Interviewer: What surface does this antibody cover? The target is an AraC-type arabinose-binding/dimerisation domain-containing protein from Betaproteobacteria.

Target sequence: MSAVTFPEFKAAALARGYDEVIERSWQPLVALDTHTHPFSVEALVVQGEMWLTVDTQTRHLRPGDRFDLAHDVPHAERYGSEGATYWVARRNAAAAAS

Starting heavy and light variable domains: VH: QVQLQQSRAELARPGASVKMSCKASGYTFTIFSMQWVKQRPGQALEWIGYINPKNGRTKNNQKFKDKATLTADKSSSTAYMQLSSLTSDDSAVYYCARGRPSMDYWGQGTTLTVSS VL: DIVLTQSPAILSVTPGDSVSLSCRASQSVQDVLHWYQQRSHESPRLLITYAKYLDSGIPSRFSGNGSGTDFTLNINSVETEDFGMYFCQQSYLEPYTFGGGTKLEIK

A model of the two together, with the target as the first chain:
């Protein structure tokens, strides 16, 4: 059971230096084959379930589970029969350099 | 350095089939999807589909389901697209491009001309 | 299919001008919208992914914004190498689709 709300999650992530915080919802049984993105993420699953594959390892993620990915890391995702929702904080890797 | 080297221009007759190649180098071929895109002169780009070279799974634009067949050979780091039952509408430049959801590296294109 | 409508079709400018190119989606694509440049006789080149994130090696004069249905590519102080075609592309829903393009040309 999560005691945190999305506004609280967002405020905390922005305070830690994240650039953008959003809620993403996925339809039942969606499968996203291997892809990348240019930003790093930290996420909290809040509803449903998903499977995250990085390289050869797959993690089963349920409400309350967290995951993170560095920028440009190839990964795949699969969503359960009820779909899933997660809150995700994004950070542009280029902004970390001066 | 990532490179996608596509096969040379093709000239074909209506009703024939052609198979184009896209040889990848400078990265591990199996960890990125390979997409294929059609560009006719003066027209928008059209998404044909992509292949996951690790397991051979494909997703195709329904428009090209019976036109284009996507394959990959892991041992040669090469993706292929076969176009069948050619018509003049298939005359275009065809690109392979690495990755999804966006396409971060593109081949130089293969021009296909279909003429009677 | 999600239709992406780019405007204007042609944009005539002088080097040094700043410009904005529009891409409008027929339904929400959230932020899964990408921008490509295609110079004359070249392959497309990724500029921006996920609406606003510059691809590696892309000059900072390029920027993007938007979400949902309305997206903008900005070029601050156009340089001579910037002339060519610009396409938006969504990969939120299959089939992936491209806009019709905006041609950026010298005035």
């Amino acid at each position: 059971m999560s005691a945190v709300t999305f506004p609280e999650f967002k405020a905390a992530a922005l305070a830690r230096g994240y650039d953008e915080v959003i809620e993403r919802s996925w339809q039942p049984l969606v499968a996203l084959d291997t892809h990348t993105h240019p930003f790093s993420v930290e996420a909290l699953v809040v509803q449903g379930e998903m499977w995250l594959t990085v390289d050869t390892q797959t993690r089963h993620l349920r409400p309350g589970d967290r995951f993170d990915l560095a920028h440009d890391v190839p990964h795949a995702e699969r969503y359960g029969s009820e779909g899933a929702t997660y809150w995700v904080a994004r950070r542009n890797a280029a902004a970390a350099a001066s | 350095q990532v490179q996608l080297q596509q096969s040379r221009a093709e000239l074909a007759r209506p009703g024939a089939s052609v198979k184009m190649s896209c040889k990848a180098s400078g990265y591990t071929f199996t960890i990125f999807s390979m997409q294929w895109v059609k560009q006719r002169p003066g027209q928008a780009l059209e998404w044909i589909g992509y292949i996951n070279p690790k397991n051979g799974r494909t997703k195709n634009n329904q428009k090209f389901k019976d036109k284009a067949t996507l394959t990959a050979d892991k041992s040669s780091s090469t993706a292929y697209m076969q176009l069948s039952s050619l018509t003049s509408d298939d005359s275009a430049v065809y690109y392979c491009a690495r990755g999804r959801p966006s396409m971060d590296y593109w081949g130089q294109g293969t021009t296909l001309t279909v003429s009677s | 299919d999600i239709v992406l409508t780019q405007s204007p079709a042609i944009l005539s400018v002088t080097p040094g001008d700043s410009v904005s190119l529009s891409c409008r989606a027929s339904q929400s694509v959230q932020d899964v919208l990408h921008w490509y440049q295609q110079r004359s006789h070249e392959s497309p080149r990724l500029l921006i992914t996920y609406a606003k994130y510059l691809d590696s090696g892309i000059p900072s004069r390029f920027s993007g914004n938007g979400s949902g249905t309305d997206f903008t590519l900005n070029i601050n102080s156009v340089e001579t190498e910037d002339f060519g075609m610009y396409f938006c592309q969504q990969s939120y829903l299959e089939p992936y689709t491209f806009g019709g393009g905006t041609k950026l040309e010298i005035k």

Designer: It covers a histidine-containing loop and the neighboring strands. The heavy chain meets target Asp33, His35, Thr36 and Pro74. The light chain spans target His37, Pro38, Phe39 and Asn92, along with the charged Glu20, Arg24 and Arg90. Numbering is sequential along each chain, not by an antibody scheme. All structures and binding effects here are computed from modelled interfaces, not measured.

Interviewer: Heavy Arg57, in CDR-H2, has no lasting contact with the target. What does p.Arg57Asn do to the predicted strength of the complex?

Designer: Nothing notable. Asparagine finds no steady partner either, which probably explains why removing the charge matters so little. The starting design remains the running best.

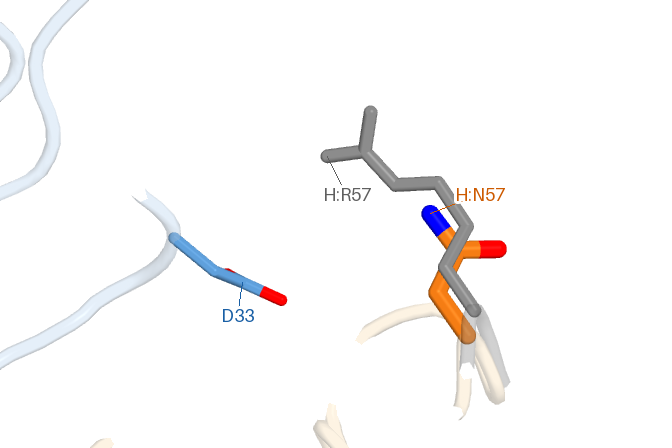
Heavy p.Arg57Asn with target Asp33; close-ups show the old side chain in gray, the new one in orange and target residues in blue. The close-ups each come from a single predicted structure, whose polar contacts are dashed; some don't hold up in repeat predictions, and the text doesn't count them.

Interviewer: Heavy Ile31, in CDR-H1, only grazes target Thr34 and Pro74. Is p.Ile31Pro an upgrade over the running best?

Designer: Yes, it's a predicted upgrade, and it carries forward. Proline rests against target Thr34 and hydrogen-bonds to it through the backbone. Its ring restricts backbone motion, so it may hold the loop in a suitable shape. The light chain adjusts too: its Gln30 gains a hydrogen bond to the target Ser25 backbone and its Tyr92 settles against target Trp26, while its Tyr53 leaves target Pro38.

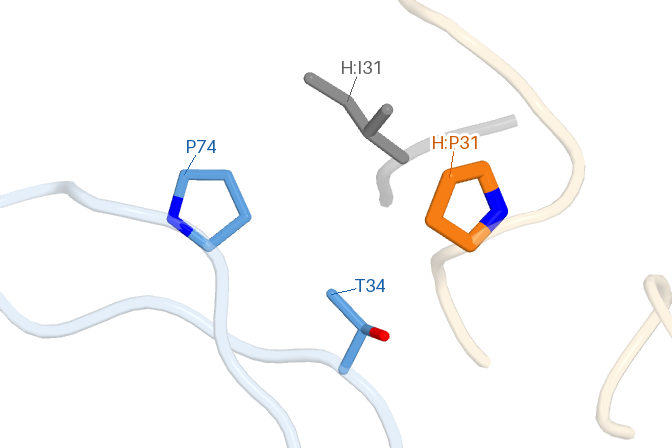
Heavy p.Ile31Pro with target Thr34 and Pro74.

Interviewer: With heavy Pro31 now bonded to and resting on target Thr34, does p.Pro31Gln impair binding?

Designer: Yes, predicted binding is impaired. The mutant has no reliable modelled placement, so I can't describe its contacts. Glutamine, like the original isoleucine, lacks the ring, which fits the idea that backbone restraint helps here. Proline stays.

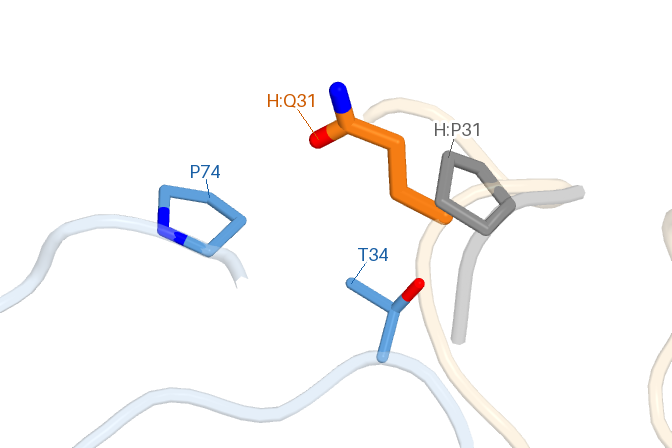
Heavy p.Pro31Gln with target Thr34 and Pro74.

Interviewer: Heavy Pro101, in CDR-H3, lies against target His35. Does p.Pro101Ile sacrifice binding strength?

Designer: No, predicted strength improves, and this mutant becomes the running best. Isoleucine keeps the contact with target His35 and also reaches target Leu32. Its branched hydrocarbon side chain probably covers nonpolar surface that the compact proline leaves open.

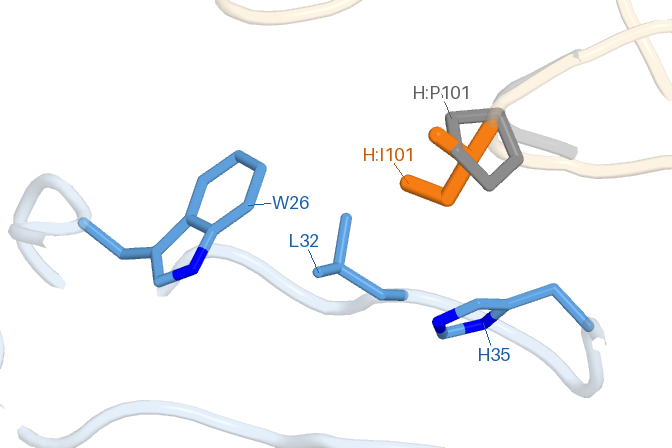
Heavy p.Pro101Ile with target Trp26, Leu32 and His35.

Interviewer: Light Tyr92, in CDR-L3, leans on target Trp26 and hydrogen-bonds to the target Ser25 backbone. In short, what is the expected effect of p.Tyr92Arg?

Designer: It's expected to diminish binding greatly, so tyrosine stays. No dependable bound arrangement emerges. My inference is that a flexible, charged side chain is a poor substitute for a broad, largely nonpolar one at this tryptophan.

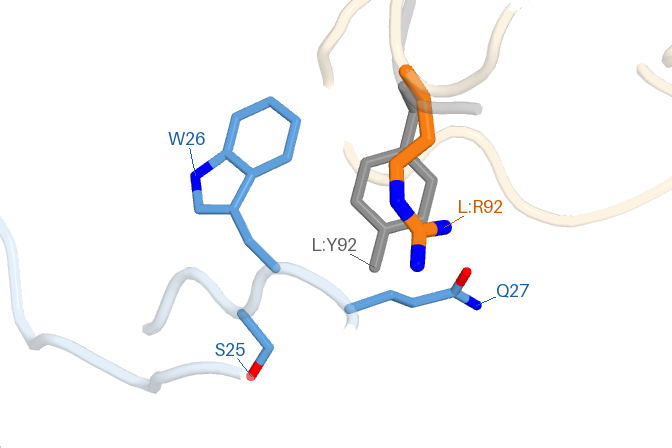
Light p.Tyr92Arg with target Ser25, Trp26 and Gln27.

Interviewer: Next door, light Ser91 just brushes target Trp26. Is p.Ser91Met something I'd regret ordering?

Designer: Probably; predicted binding gets much worse, and serine is kept. How this mutant would sit on the target is uncertain, and serine's faint contact doesn't explain the loss. The longer methionine might crowd the antibody's own loops.

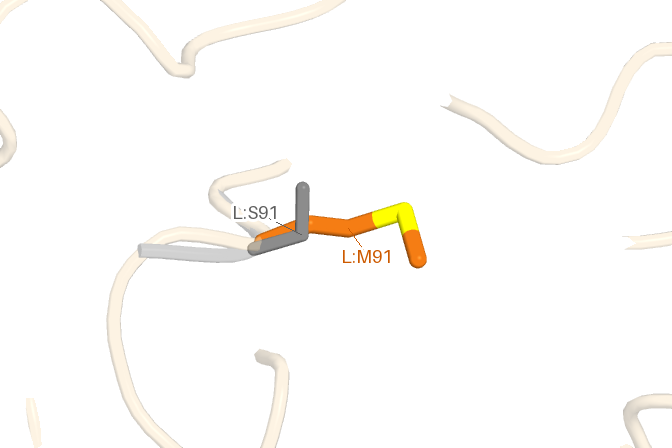
Light p.Ser91Met laid onto the earlier design's pose, with no target residue close enough to be drawn.

Interviewer: Heavy Arg100, in CDR-H3, currently lies along target Leu32 and Asp33 and hydrogen-bonds to the target Ala31 backbone. What does p.Arg100His do to the strength of the complex?

Designer: It strengthens it in the prediction, giving a new running best. Histidine still sits against target Leu32 and Asp33 but loses the hydrogen bond, so the contacts alone don't account for the gain. A compact ring may fill the same spot with less flexibility to give up on binding.

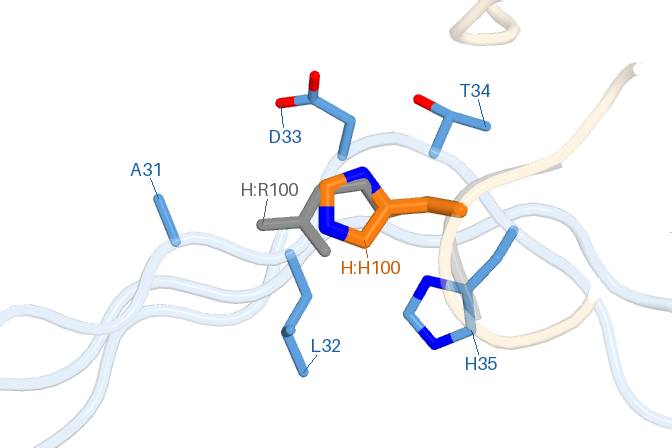
Heavy p.Arg100His with target Ala31, Leu32, Asp33, Thr34 and His35.

Interviewer: Heavy Ser33, in CDR-H1, hydrogen-bonds to target Asp33. Is p.Ser33Leu an upgrade over the running best?

Designer: No, it's a large predicted downgrade, and serine remains. Leucine touches the aspartate but cannot hydrogen-bond with its side chain, and heavy Asn52 stops packing against that same target residue. Replacing a carboxylate's polar partner with hydrocarbon bulk is usually costly, and that is the likely trouble.

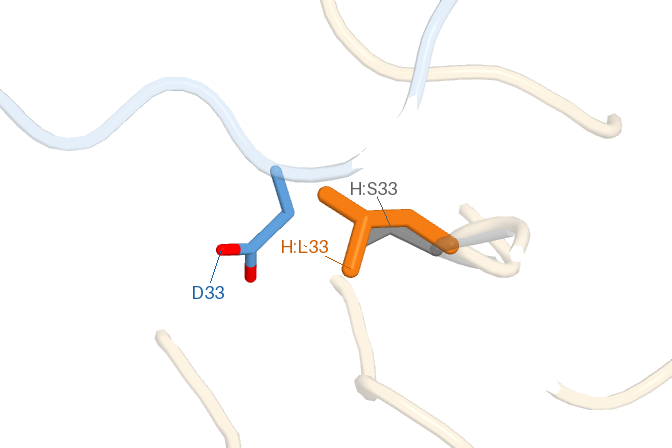
Heavy p.Ser33Leu with target Asp33.

Interviewer: Light Leu54, in CDR-L2, makes only glancing contact with target Pro38. Does p.Leu54Tyr impair binding?

Designer: No; predicted binding is left intact, though no better, so the running best stands. Tyrosine reaches target Ala96, near the chain's end, while light Leu93 loses touch with target Gln27. These peripheral changes may cancel, or both may matter little.

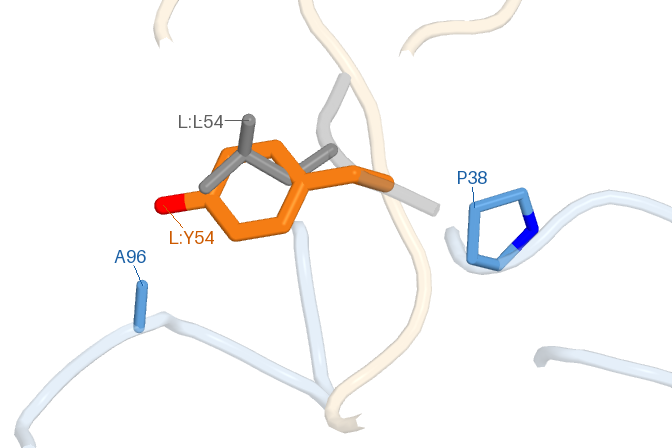
Light p.Leu54Tyr with target Pro38 and Ala96.

Interviewer: In the running best, light Tyr92 rests on target Trp26, at this stage without a steady hydrogen bond. Does p.Tyr92Phe sacrifice binding strength?

Designer: No, predicted strength is preserved. Phenylalanine keeps the tryptophan contact, though light Leu93 again parts from target Gln27. That suggests the hydroxyl is dispensable. With nothing gained, tyrosine is retained.

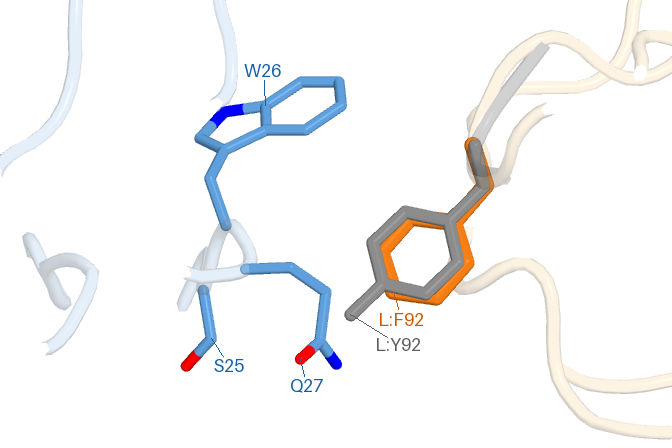
Light p.Tyr92Phe with target Ser25, Trp26 and Gln27.

Interviewer: Starting from that same light Tyr92 against target Trp26, what is the expected effect of p.Tyr92Thr?

Designer: It's expected to diminish binding, so the mutation is dropped. Threonine hardly reaches the tryptophan. It is probably too short to supply the surface that either aromatic ring offers.

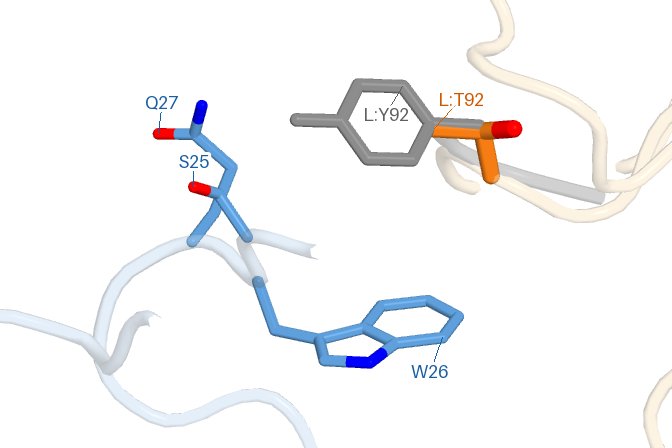
Light p.Tyr92Thr with target Ser25, Trp26 and Gln27.

Interviewer: Heavy Asp104, in CDR-H3, has no steady partner on the target. Would I regret ordering p.Asp104Tyr?

Designer: No, it improves predicted binding and joins the running best. Tyrosine hydrogen-bonds to the backbone of target Thr36, plausibly because it spans a gap that aspartate cannot. Removing the negative charge could also contribute. The gain comes even though heavy Pro31 stops packing on target Thr34 and light Leu93 leaves target Gln27.

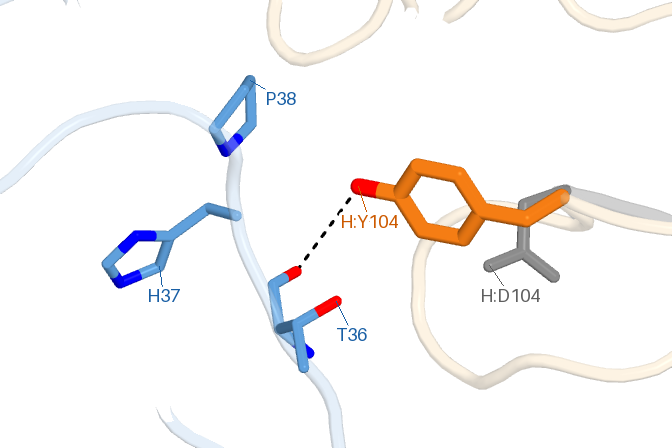
Heavy p.Asp104Tyr with target Thr36, His37 and Pro38.

Interviewer: Light Tyr92 now shows its hydrogen bond to the target Ser25 backbone again, alongside its contact with target Trp26. What does p.Tyr92Met do to the strength of the complex?

Designer: Nothing notable is predicted, and tyrosine stays. Methionine gives up the hydrogen bond but still lies against the tryptophan. So the position seems to need a sizeable, uncharged side chain, aromatic or not. That fits phenylalanine and methionine holding level while threonine and arginine fall behind.

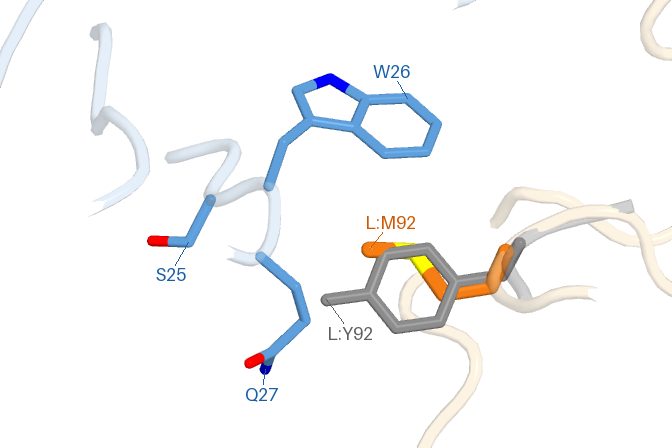
Light p.Tyr92Met with target Ser25, Trp26 and Gln27.

Interviewer: Heavy Ile101 contacts target Leu32 and His35. Is the reversion p.Ile101Pro an upgrade over the running best?

Designer: No, it's a predicted downgrade, so isoleucine is kept. Proline holds on to target His35 but loses Leu32, and light Tyr50 comes off target His37. Heavy Arg57 gains a salt bridge with target Asp33, and heavy Pro31 and light Leu93 recover their packing, but that evidently doesn't compensate. Isoleucine is favored in both backgrounds, which supports the value of reaching target Leu32.

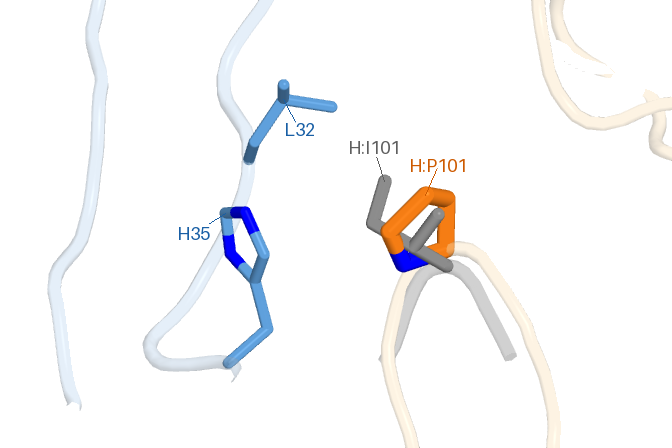
Heavy p.Ile101Pro with target Leu32 and His35.

Interviewer: Light Tyr53, in CDR-L2, hydrogen-bonds to target Glu20 and nestles against target Phe39, Arg90 and Asn92. Does p.Tyr53Gln impair binding?

Designer: Yes, predicted binding is severely impaired, and tyrosine stays. The mutant's position on the target is too uncertain to read contacts from. Glutamine can form hydrogen bonds, but it probably cannot replace a broad ring that also holds its hydroxyl out toward the glutamate.

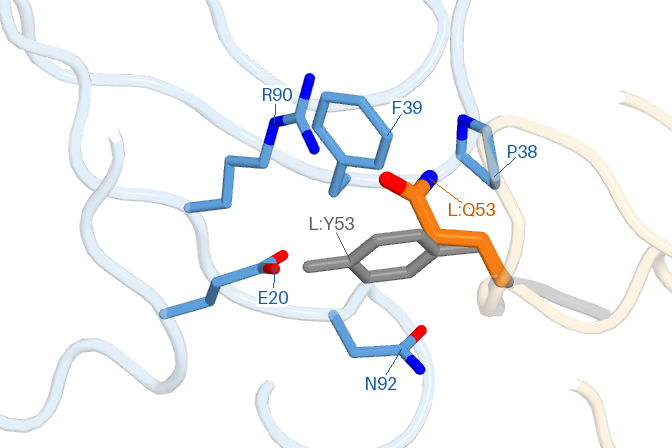
Light p.Tyr53Gln laid onto the earlier design's pose, with target Glu20, Pro38, Phe39, Arg90 and Asn92.

Interviewer: Which design comes out best overall?

Designer: The one carrying heavy p.Ile31Pro, p.Arg100His, p.Pro101Ile and p.Asp104Tyr, with the light chain unchanged. It is predicted to bind far better than the start, and its interface is modelled with confidence.

Final sequences: VH: QVQLQQSRAELARPGASVKMSCKASGYTFTPFSMQWVKQRPGQALEWIGYINPKNGRTKNNQKFKDKATLTADKSSSTAYMQLSSLTSDDSAVYYCARGHISMYYWGQGTTLTVSS VL: DIVLTQSPAILSVTPGDSVSLSCRASQSVQDVLHWYQQRSHESPRLLITYAKYLDSGIPSRFSGNGSGTDFTLNINSVETEDFGMYFCQQSYLEPYTFGGGTKLEIK

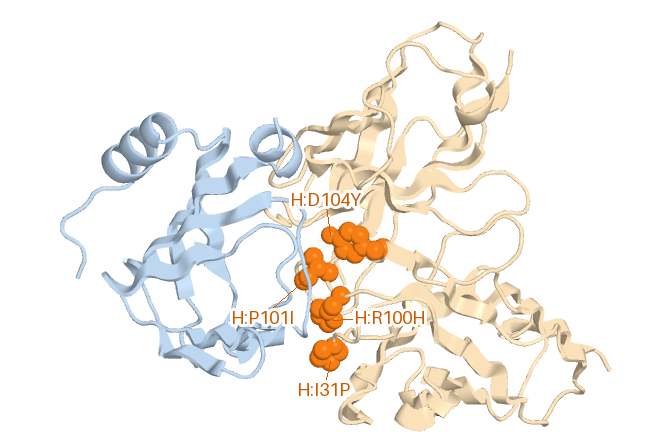
The whole final complex, with the target in pale blue, the binder in pale orange and side chains that differ from the start as orange spheres.

Interviewer: What does this target want from a binder?

Designer: Along the target stretch from Leu32 to Thr36, the predictions favor a close fit from the heavy chain. That means proline at heavy 31, a compact histidine at 100, a nonpolar isoleucine at 101 touching target Leu32 and His35, and tyrosine at 104 reaching the target Thr36 backbone. Target Asp33 appears to want polar partners, supplied by heavy Ser33 and Asn52.

On the light chain, they favor tyrosine at 53, a small serine at 91, and a large, uncharged side chain at 92 against target Trp26. The model also has light Tyr50 on target His37 and Phe39, and salt bridges from light Lys52 to target Glu20 and from light Asp31 to target Arg24 and Arg90, though no mutant tests these. Heavy 57 and light 54 tolerate the mutations tried without benefit.

The predictions argue against glutamine at heavy 31 or light 53, proline at heavy 101, added nonpolar bulk at heavy 33 or light 91, and a short or positively charged side chain at light 92.